Designing a minibinder against a lipocalin-like protein

The target is a lipocalin-like domain-containing protein from Prevotellaceae, and the sequence used may be one domain of it. Its binding site consists of β-strands and neighbouring loops. All structures and outcomes here are computed predictions, which real binding may not follow.

Target sequence: MTSALMFSSCTLESSDNGDLDGFWHLESVDTLATGKTEDFSQRYVFWGVEHKLIAVKETDTNREKFYFRFEQTGDSLKITQVYKNHWHQDQGEEGGDIPVDELSDDLQHYGINALPEGFKKEALSGSKMILKSKTVRLKFKKF

Starting binder, 72 residues: QEEFFNLLSVPYSKEFSPLIYADFIAAYLWVKGKRSDEEIEEFLDQVKDYFSEEQMKKIRKRVYEKIKARLQ

Predicted starting complex, target first:
């Protein structure tokens, strides 16, 4: 028994994307054009990063949920595709996830202001993440 | 009832493990101040019908892990 303290299944989910992997609470949003900061600490906006997807939702609201495909380098995170989700077995044209080609208020609420969207990783550790696009700076804490 | 609805609107993909849902549940419970075993179990009971028994076993374990670790 070499690693009883490492038995947690959590290690299986947290390795694909380095420090980006995990569940992030959006704490604040700076609007770069105005210099104003909106405090999100009392909202429930989360970005959950696992495998090749980011799950995004403000829980306890009726805002739309999304998931993203992404690519990252040492310095950047690019949101390459955005999807709406079909929860039900109810069939739309594709019977599953719906690609999103247009911005919406809900996407902008989550910090997405372009499709595709690009972020510089101004900070990324196991506990803190700061992402800066052309329009906003997003600050997260690891949950 | 409303908590069920809001929780159920989290993103779904077969590429996600049950642990993403557990993370959303744990975060919600933490932010709402629902941190005792009784409060955790009450909420898990409200959502159990949306997941399989196998999924719920994994979700429960992770929710407790995340909440208890944060209480330290």
């Amino acid at each position: 028994m070499t690693s009883a303290l490492m038995f947690s299944s959590c290690t299986l989910e947290s390795s694909d994307n380095g420090d980006l992997d995990g569940f992030w609470h959006l704490e604040s949003v700076d609007t770069l054009a105005t210099g104003k900061t909106e405090d999100f600490s009392q909202r429930y906006v989360f970005w959950g990063v696992e495998h090749k997807l980011i799950a995004v939702k403000e829980t306890d609201t009726n805002r739309e949920k999304f998931y993203f495909r992404f690519e990252q380098t040492g310095d950047s995170l690019k949101i390459t595709q955005v999807y709406k989700n079909h929860w039900h077995q109810d069939q739309g044209e594709e019977g599953g996830d719906i690609p999103v080609d247009e911005l919406s208020d809900d996407l902008q609420h989550y910090g997405i202001n372009a499709l595709p969207e690009g972020f510089k990783k101004e900070a990324l550790s196991g506990s803190k993440m700061i992402l800066k696009s052309k329009t906003v700076r997003l600050k997260f804490k690891k949950f | 009832q409303e908590e069920f609805f809001n929780l159920l609107s989290v993103p779904y993909s077969k590429e996600f493990s049950p642990l993403i849902y557990a993370d959303f549940i744990a975060a919600y419970l933490w932010v709402k101040g629902k941190r005792s075993d009784e409060e955790i179990e009450e909420f898990l009971d409200q959502v159990k019908d949306y997941f399989s028994e196998e999924q719920m076993k994994k979700i429960r374990k992770r929710v407790y892990e995340k909440i208890k670790a944060r209480l330290q």

The starting binder lays its second helix across target Phe23, Tyr44, Phe46 and Gly48. The loop before that helix meets target Glu50, Leu53, Ala55 and Arg69, while the fourth helix reaches target Phe143. Each trial modifies the template, meaning the best design so far, and is compared with it. Target residues are labelled as such; all others belong to the binder.

Trial 1. With p.Pro11Gly/p.Leu19Asn, predicted binding is essentially unchanged. In the loop, Pro11 rests against target Tyr67, whereas glycine makes a backbone hydrogen bond to it. In helix 2, Leu19 touches target Glu13, but asparagine finds no lasting partner. Gains and losses may cancel, or neither position may matter much. The template stays.

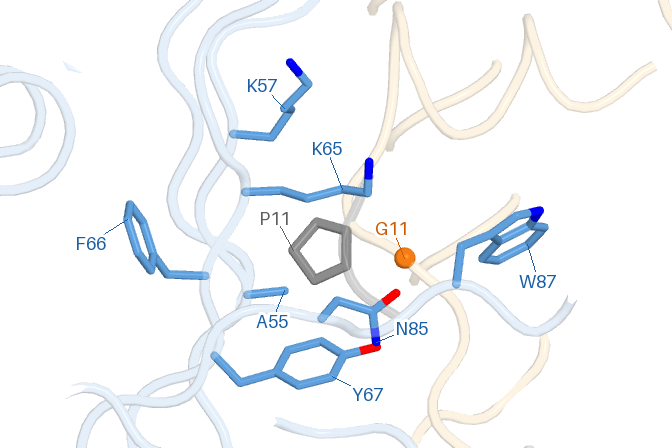
The p.Pro11Gly substitution near target Tyr67, with the old side chain gray, the new one orange and target residues blue. Here and below, any dashes link polar atoms that lie close in one sampled model; the discussion ignores those that don't recur across predictions.

Trial 2. The helix 2 substitution p.Ile20Met is predicted to bind better. Isoleucine touches only target Gly48, while methionine extends along target Gly48, Val49 and Glu50. Glycine leaves a strand's surface exposed, and a long, unbranched side chain probably covers it more fully. Although Leu19 loses target Glu13, this design becomes the template.

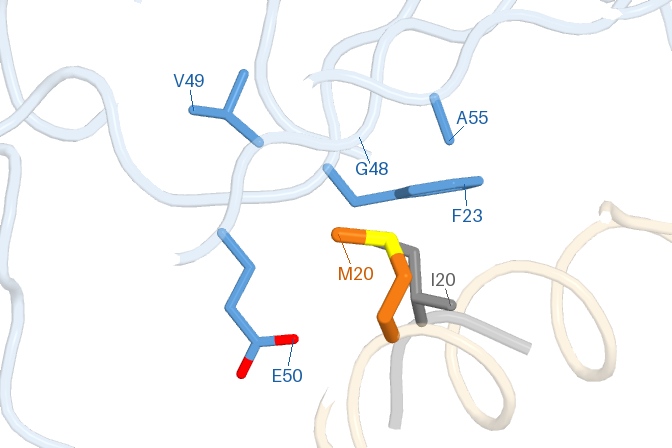
Position 20 in p.Ile20Met, beside target Gly48, Val49 and Glu50.

Trial 3. Predicted binding is improved by p.Phe24Trp, one helical turn further on. Tryptophan keeps phenylalanine's contacts with target Phe23, Ala55 and Lys57 and adds target Phe46. The binder shifts, and Pro11 now meets target Ala55. The larger ring system seems to fill this partly aromatic surface better, and Trp24 is carried forward.

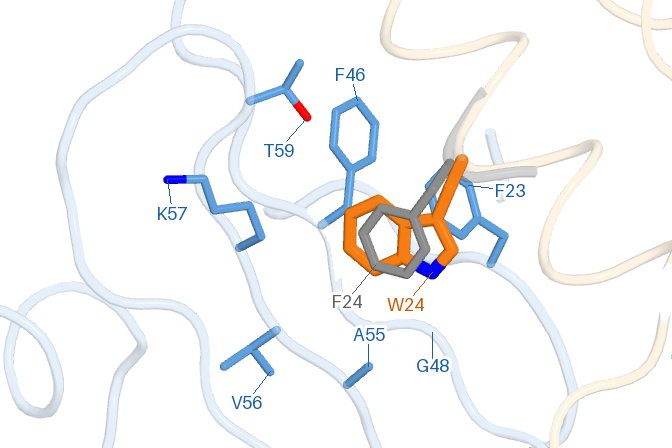
The p.Phe24Trp substitution among target Phe23, Phe46, Ala55 and Lys57.

Trial 4. The p.Met20Phe variant is predicted to bind worse. In the template, methionine touches target Leu12, Gly48, Val49 and Glu50; phenylalanine retains only target Gly48 and Glu50, and the binder moves. A rigid ring presumably cannot follow the strand as a flexible chain does. Met20 stays.

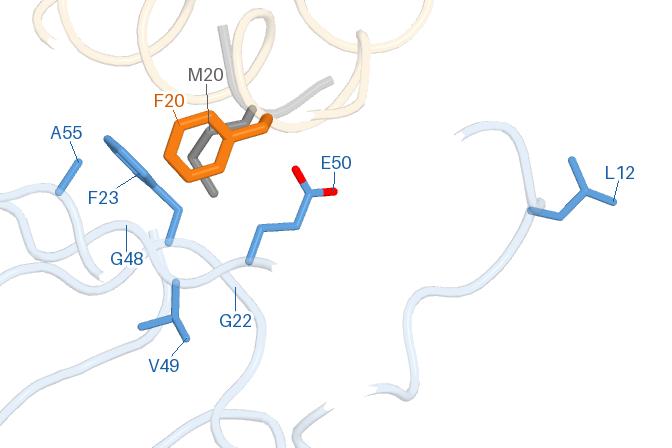
Position 20 in p.Met20Phe, with target Leu12, Gly48, Val49 and Glu50.

Trial 5. Predicted binding is reduced by p.Asp23Pro/p.Val31Pro, both in helix 2. Pro23 still touches target Phe23, but Pro31 keeps only target Tyr44, losing valine's contacts with target Thr59 and Asp60. Trp24 and Trp30 gain contacts, yet the salt bridge from Lys32 to target Asp60 and the hydrogen bond from Lys66 to target Phe143 disappear. Proline lacks the amide hydrogen a helix needs, so distortion is plausible, though neither substitution can be singled out. Both are dropped.

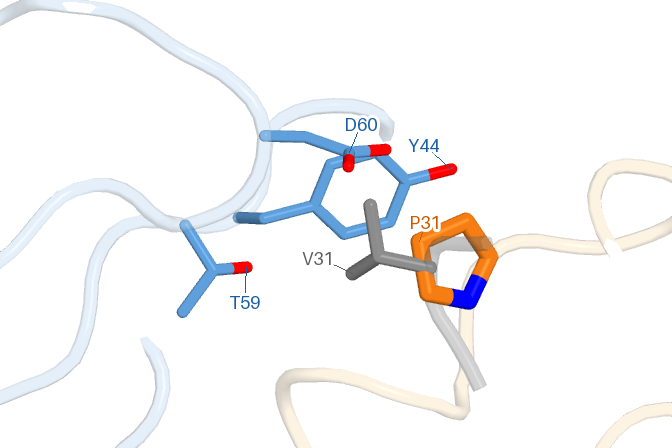
The p.Val31Pro substitution facing target Tyr44, Thr59 and Asp60.

Trial 6. For p.Leu19Phe, predicted binding is about the same. Leucine touches target Leu12; the ring adds target Glu13, which also forms a salt bridge with Arg62. These extra contacts bring no clear benefit, suggesting that position 19 is peripheral. The template keeps leucine.

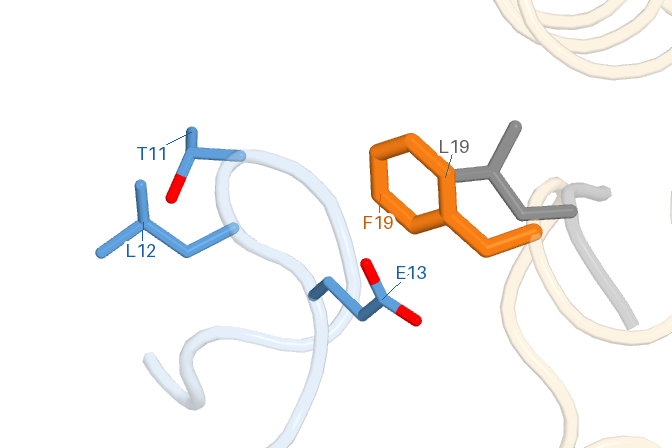
Position 19 in p.Leu19Phe, next to target Leu12 and Glu13.

Trial 7. The loop substitution p.Val10Asp leaves predicted binding roughly unchanged. Valine only grazes target Lys65. Aspartate lies against target Tyr67, but also near the like charge of target Asp97. The binder shifts, and Pro11 loses target Ala55 and Lys65. The new contact may offset these costs, and Val10 is retained.

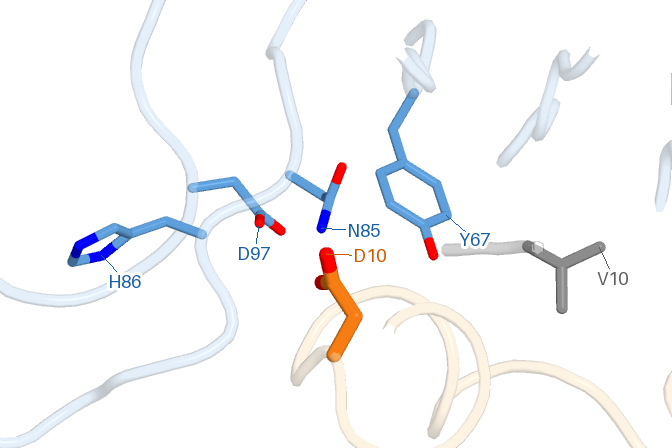
The p.Val10Asp substitution near target Tyr67 and Asp97, with the old binder superimposed on the new pose.

Trial 8. With p.Glu15Asp/p.Ala26Gly, there is no clear change in predicted binding. In the loop, Glu15 touches target Leu53 and forms a salt bridge with target Arg69; the shorter aspartate instead makes a backbone hydrogen bond to target His51. In helix 2, glycine gives up alanine's marginal contact with target Phe143. The salt bridge appears dispensable in this combination. Neither substitution is kept.

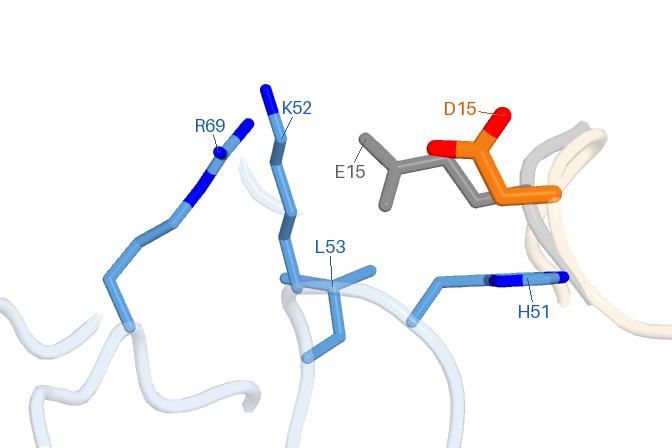
Position 15 in p.Glu15Asp, with target His51, Leu53 and Arg69.

Trial 9. Shortening a helix 4 side chain with p.Arg70Ala reduces predicted binding. Arginine lies against target Phe143, the last residue of that chain, while alanine has no stable target contact. Arginine's long chain and flat, charged tip both suit an aromatic ring, which probably explains the cost. Arg70 stays.

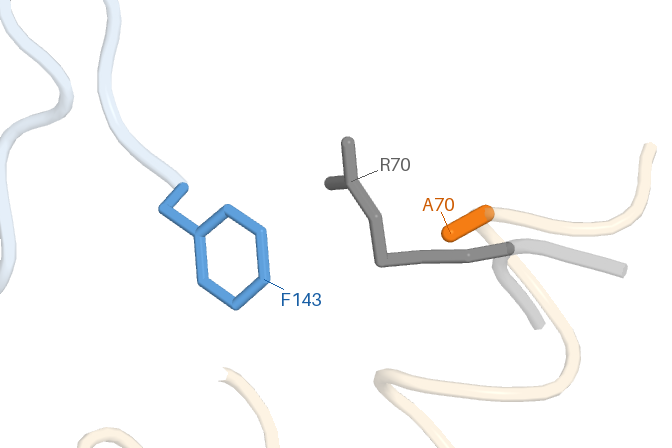
The p.Arg70Ala substitution opposite target Phe143.

Trial 10. The pair p.Ser9Gly/p.Tyr28Asp is predicted to bind better. In the loop, serine merely brushes target Lys57 and Lys65, whereas glycine forms a backbone hydrogen bond to target Asn85. In helix 2, position 28 trades tyrosine's contact with target Thr59 for a salt bridge to target Lys57. Phe5 gains target Asn85 and His86, and the Leu8 backbone bonds to target Lys57, although Pro11 loses target Lys65 and Lys32 loses its salt bridge. Glycine's flexibility and the new charge pair could each help; their effects are not separated. Both enter the template.

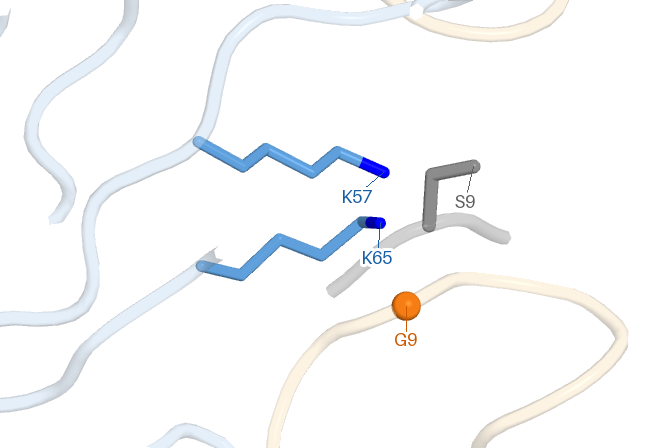
The p.Ser9Gly substitution near target Lys57 and Lys65.

Trial 11. Predicted binding is greatly reduced by p.Val10Leu/p.Arg70Gln. Val10 now rests on target Lys57, but leucine only skims target Ala55 and Asn85. Glutamine, like arginine, touches target Phe143. Elsewhere, Asp28 loses its salt bridge, Phe16 loses target Gly48 and Trp30 loses target Phe143, though Lys66 gains packing there. This trial alone cannot divide the cost between the substitutions, and neither is adopted.

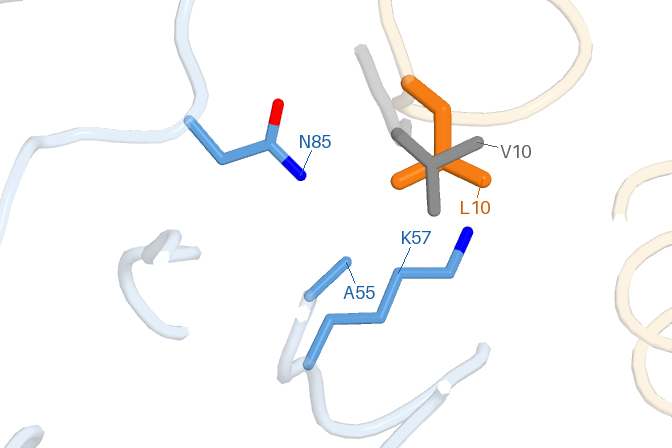
Position 10 in p.Val10Leu, with target Ala55, Lys57 and Asn85.

Trial 12. On its own, p.Arg70Gln is predicted to bind worse. Here glutamine fails to hold arginine's contact with target Phe143, and Trp30 loses that ring too. Together with the alanine result, this suggests that the position needs arginine's reach, its charge or both. The template stands.

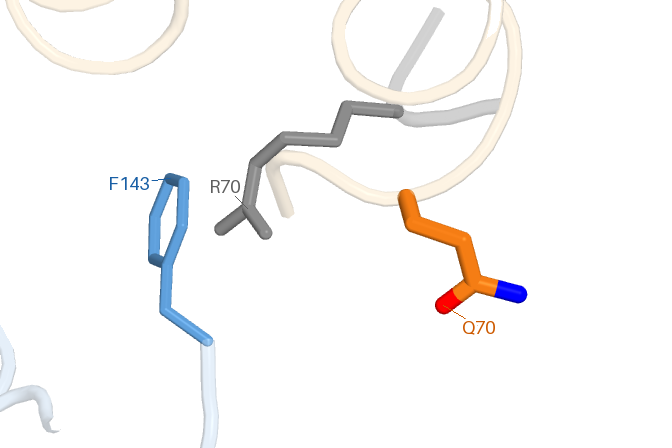
The p.Arg70Gln substitution beside target Phe143.

Trial 13. Taken alone, p.Val10Leu also reduces predicted binding. Leucine touches target Lys57 as valine does, and Val31 gains target Asp60, but the salt bridge between Asp28 and target Lys57 breaks. It is missing from both Leu10 variants, so the larger side chain may disturb that lysine. Each substitution from trial 11 thus carries a cost, and Val10 remains.

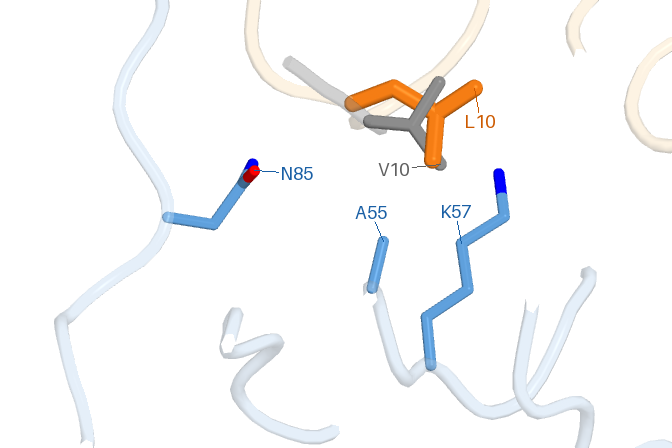
The single substitution p.Val10Leu near target Ala55, Lys57 and Asn85.

Trial 14. The loop variant p.Phe16His is predicted to bind far worse. Phenylalanine sits against target Gly48, Glu50, Leu53 and Ala55, while histidine makes only glancing contact with target Glu50, Ala55 and Tyr67. The loop's other contacts change too: Gly9 bonds to target Lys57 in place of target Asn85, and Val10 loses target Lys57. A smaller, polar ring seems a poor anchor on this largely nonpolar patch. Phe16 stays.

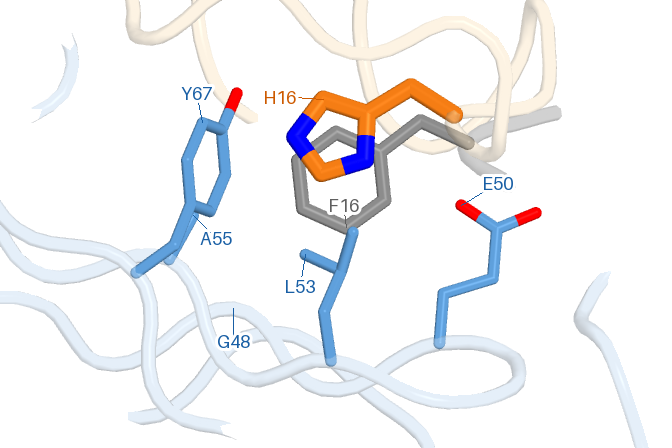
Position 16 in p.Phe16His, among target Gly48, Glu50, Leu53, Ala55 and Tyr67.

Trial 15. With p.Ser13Lys/p.Val31Ala, predicted binding is sharply reduced. Ser13, in the loop, hardly reaches target Leu53 and Gln89; lysine lies on target Tyr67 and forms a salt bridge with target Asp97. Alanine at 31 keeps target Tyr44 but loses valine's contacts with target Phe46 and Thr59. Val10, Glu15 and Phe16 each lose a contact as well. Thinner helix packing, a displaced loop or both could outweigh the new charge pair. Both substitutions are discarded.

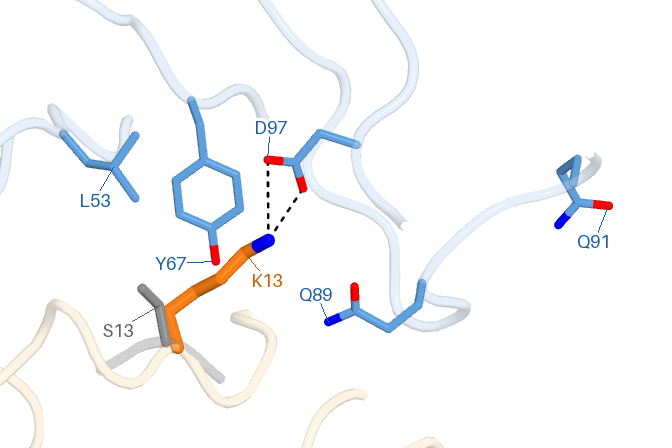
The p.Ser13Lys substitution near target Tyr67 and Asp97.

Trial 16. The p.Trp24Met variant is predicted to bind worse. Tryptophan spans target Phe23, Phe46, Gly48, Ala55 and Lys57, of which methionine keeps only the first. Pro11 and Glu15 gain backbone hydrogen bonds, but Phe5 loses target Asn85 and His86. As the comparison with phenylalanine also suggests, this position seems to reward a broad ring system. Trp24 is retained.

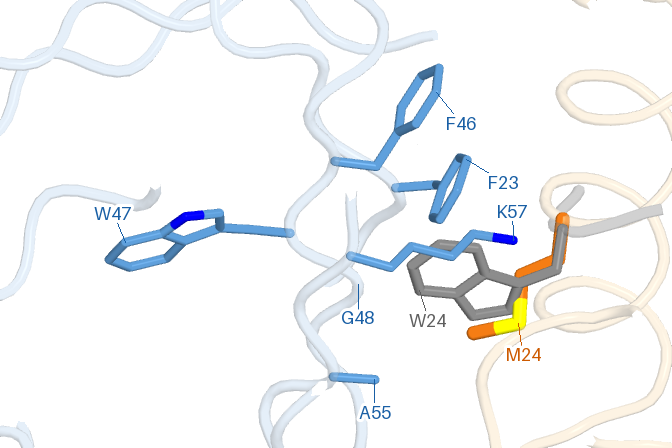
Position 24 in p.Trp24Met, over target Phe23, Phe46, Gly48, Ala55 and Lys57.

Trial 17. Predicted binding is much reduced by p.Met20Lys. Methionine covers target Gly22, Gly48, Val49 and Glu50. Lysine keeps only target Glu50 and forms a salt bridge with target Glu13, as does Arg62, while Asp28 loses its own bridge. Lysine is also long and flexible, so methionine's advantage probably depends on being nonpolar too. The template is unaltered.

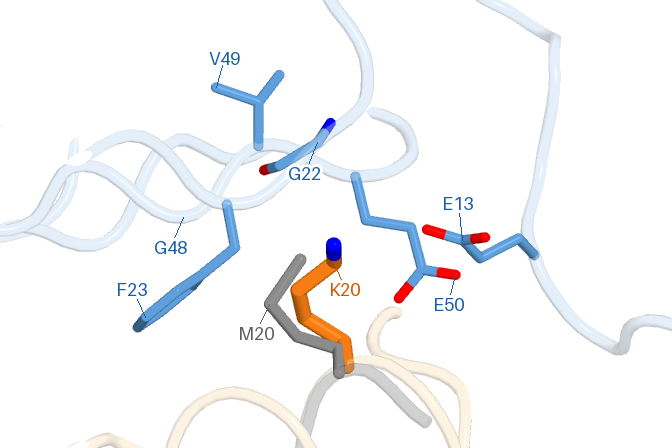
The p.Met20Lys substitution with target Glu13, Gly22, Gly48, Val49 and Glu50.

Trial 18. In helix 2, p.Asp23Phe is predicted to bind much worse. Both the old and new side chains touch target Phe23. Trp30 loses target Phe143, while Lys66 gains packing against it. Crowding by the ring is possible, but these modest contact changes do not explain so large an effect. Asp23 stays.

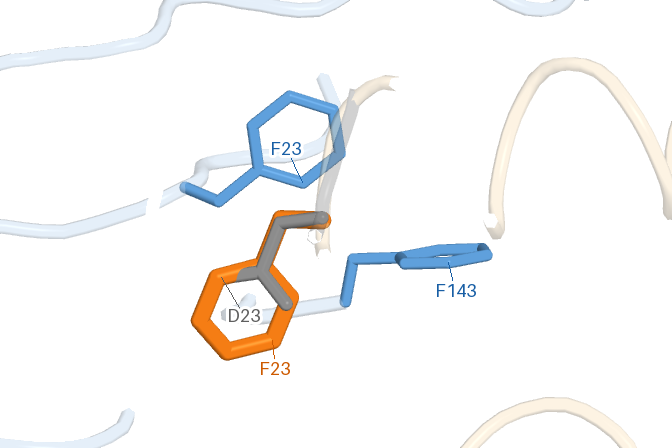
Binder position 23 in p.Asp23Phe, near target Phe23 and Phe143.

The best design overall comes from trial 10 and carries p.Ser9Gly/p.Ile20Met/p.Phe24Trp/p.Tyr28Asp. It is predicted to bind far better than the starting binder, and its interface is modelled with confidence.

Final binder: QEEFFNLLGVPYSKEFSPLMYADWIAADLWVKGKRSDEEIEEFLDQVKDYFSEEQMKKIRKRVYEKIKARLQ

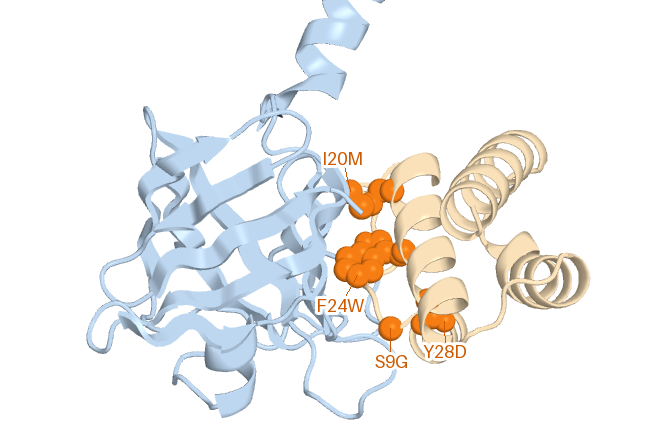
The final complex, with the target pale blue, the binder pale orange and side chains that differ from the start as orange spheres.

For this target, the predictions favor close, mostly nonpolar coverage of the strands. That means phenylalanine at 16 against target Leu53 and Ala55, flexible methionine at 20 along target Gly48 to Glu50, and tryptophan at 24 spanning target Phe23 to Phe46 and Lys57. Around this core, they favor arginine at 70 against target Phe143, valine over leucine at 10 beside target Lys57, and the combination of Gly9 with Asp28, which engages target Asn85 and Lys57. Valine at 31 is worth keeping, although it is only varied alongside other substitutions. Positions 11, 15, 19 and 26 appear more tolerant.

The predictions argue against histidine at 16, lysine or phenylalanine at 20, methionine at 24, phenylalanine at 23, shorter side chains at 70 and the pair of prolines in helix 2. New salt bridges to target Glu13 or Asp97 bring no predicted gain in the variants that form them, so preserving the packing on the strands comes first.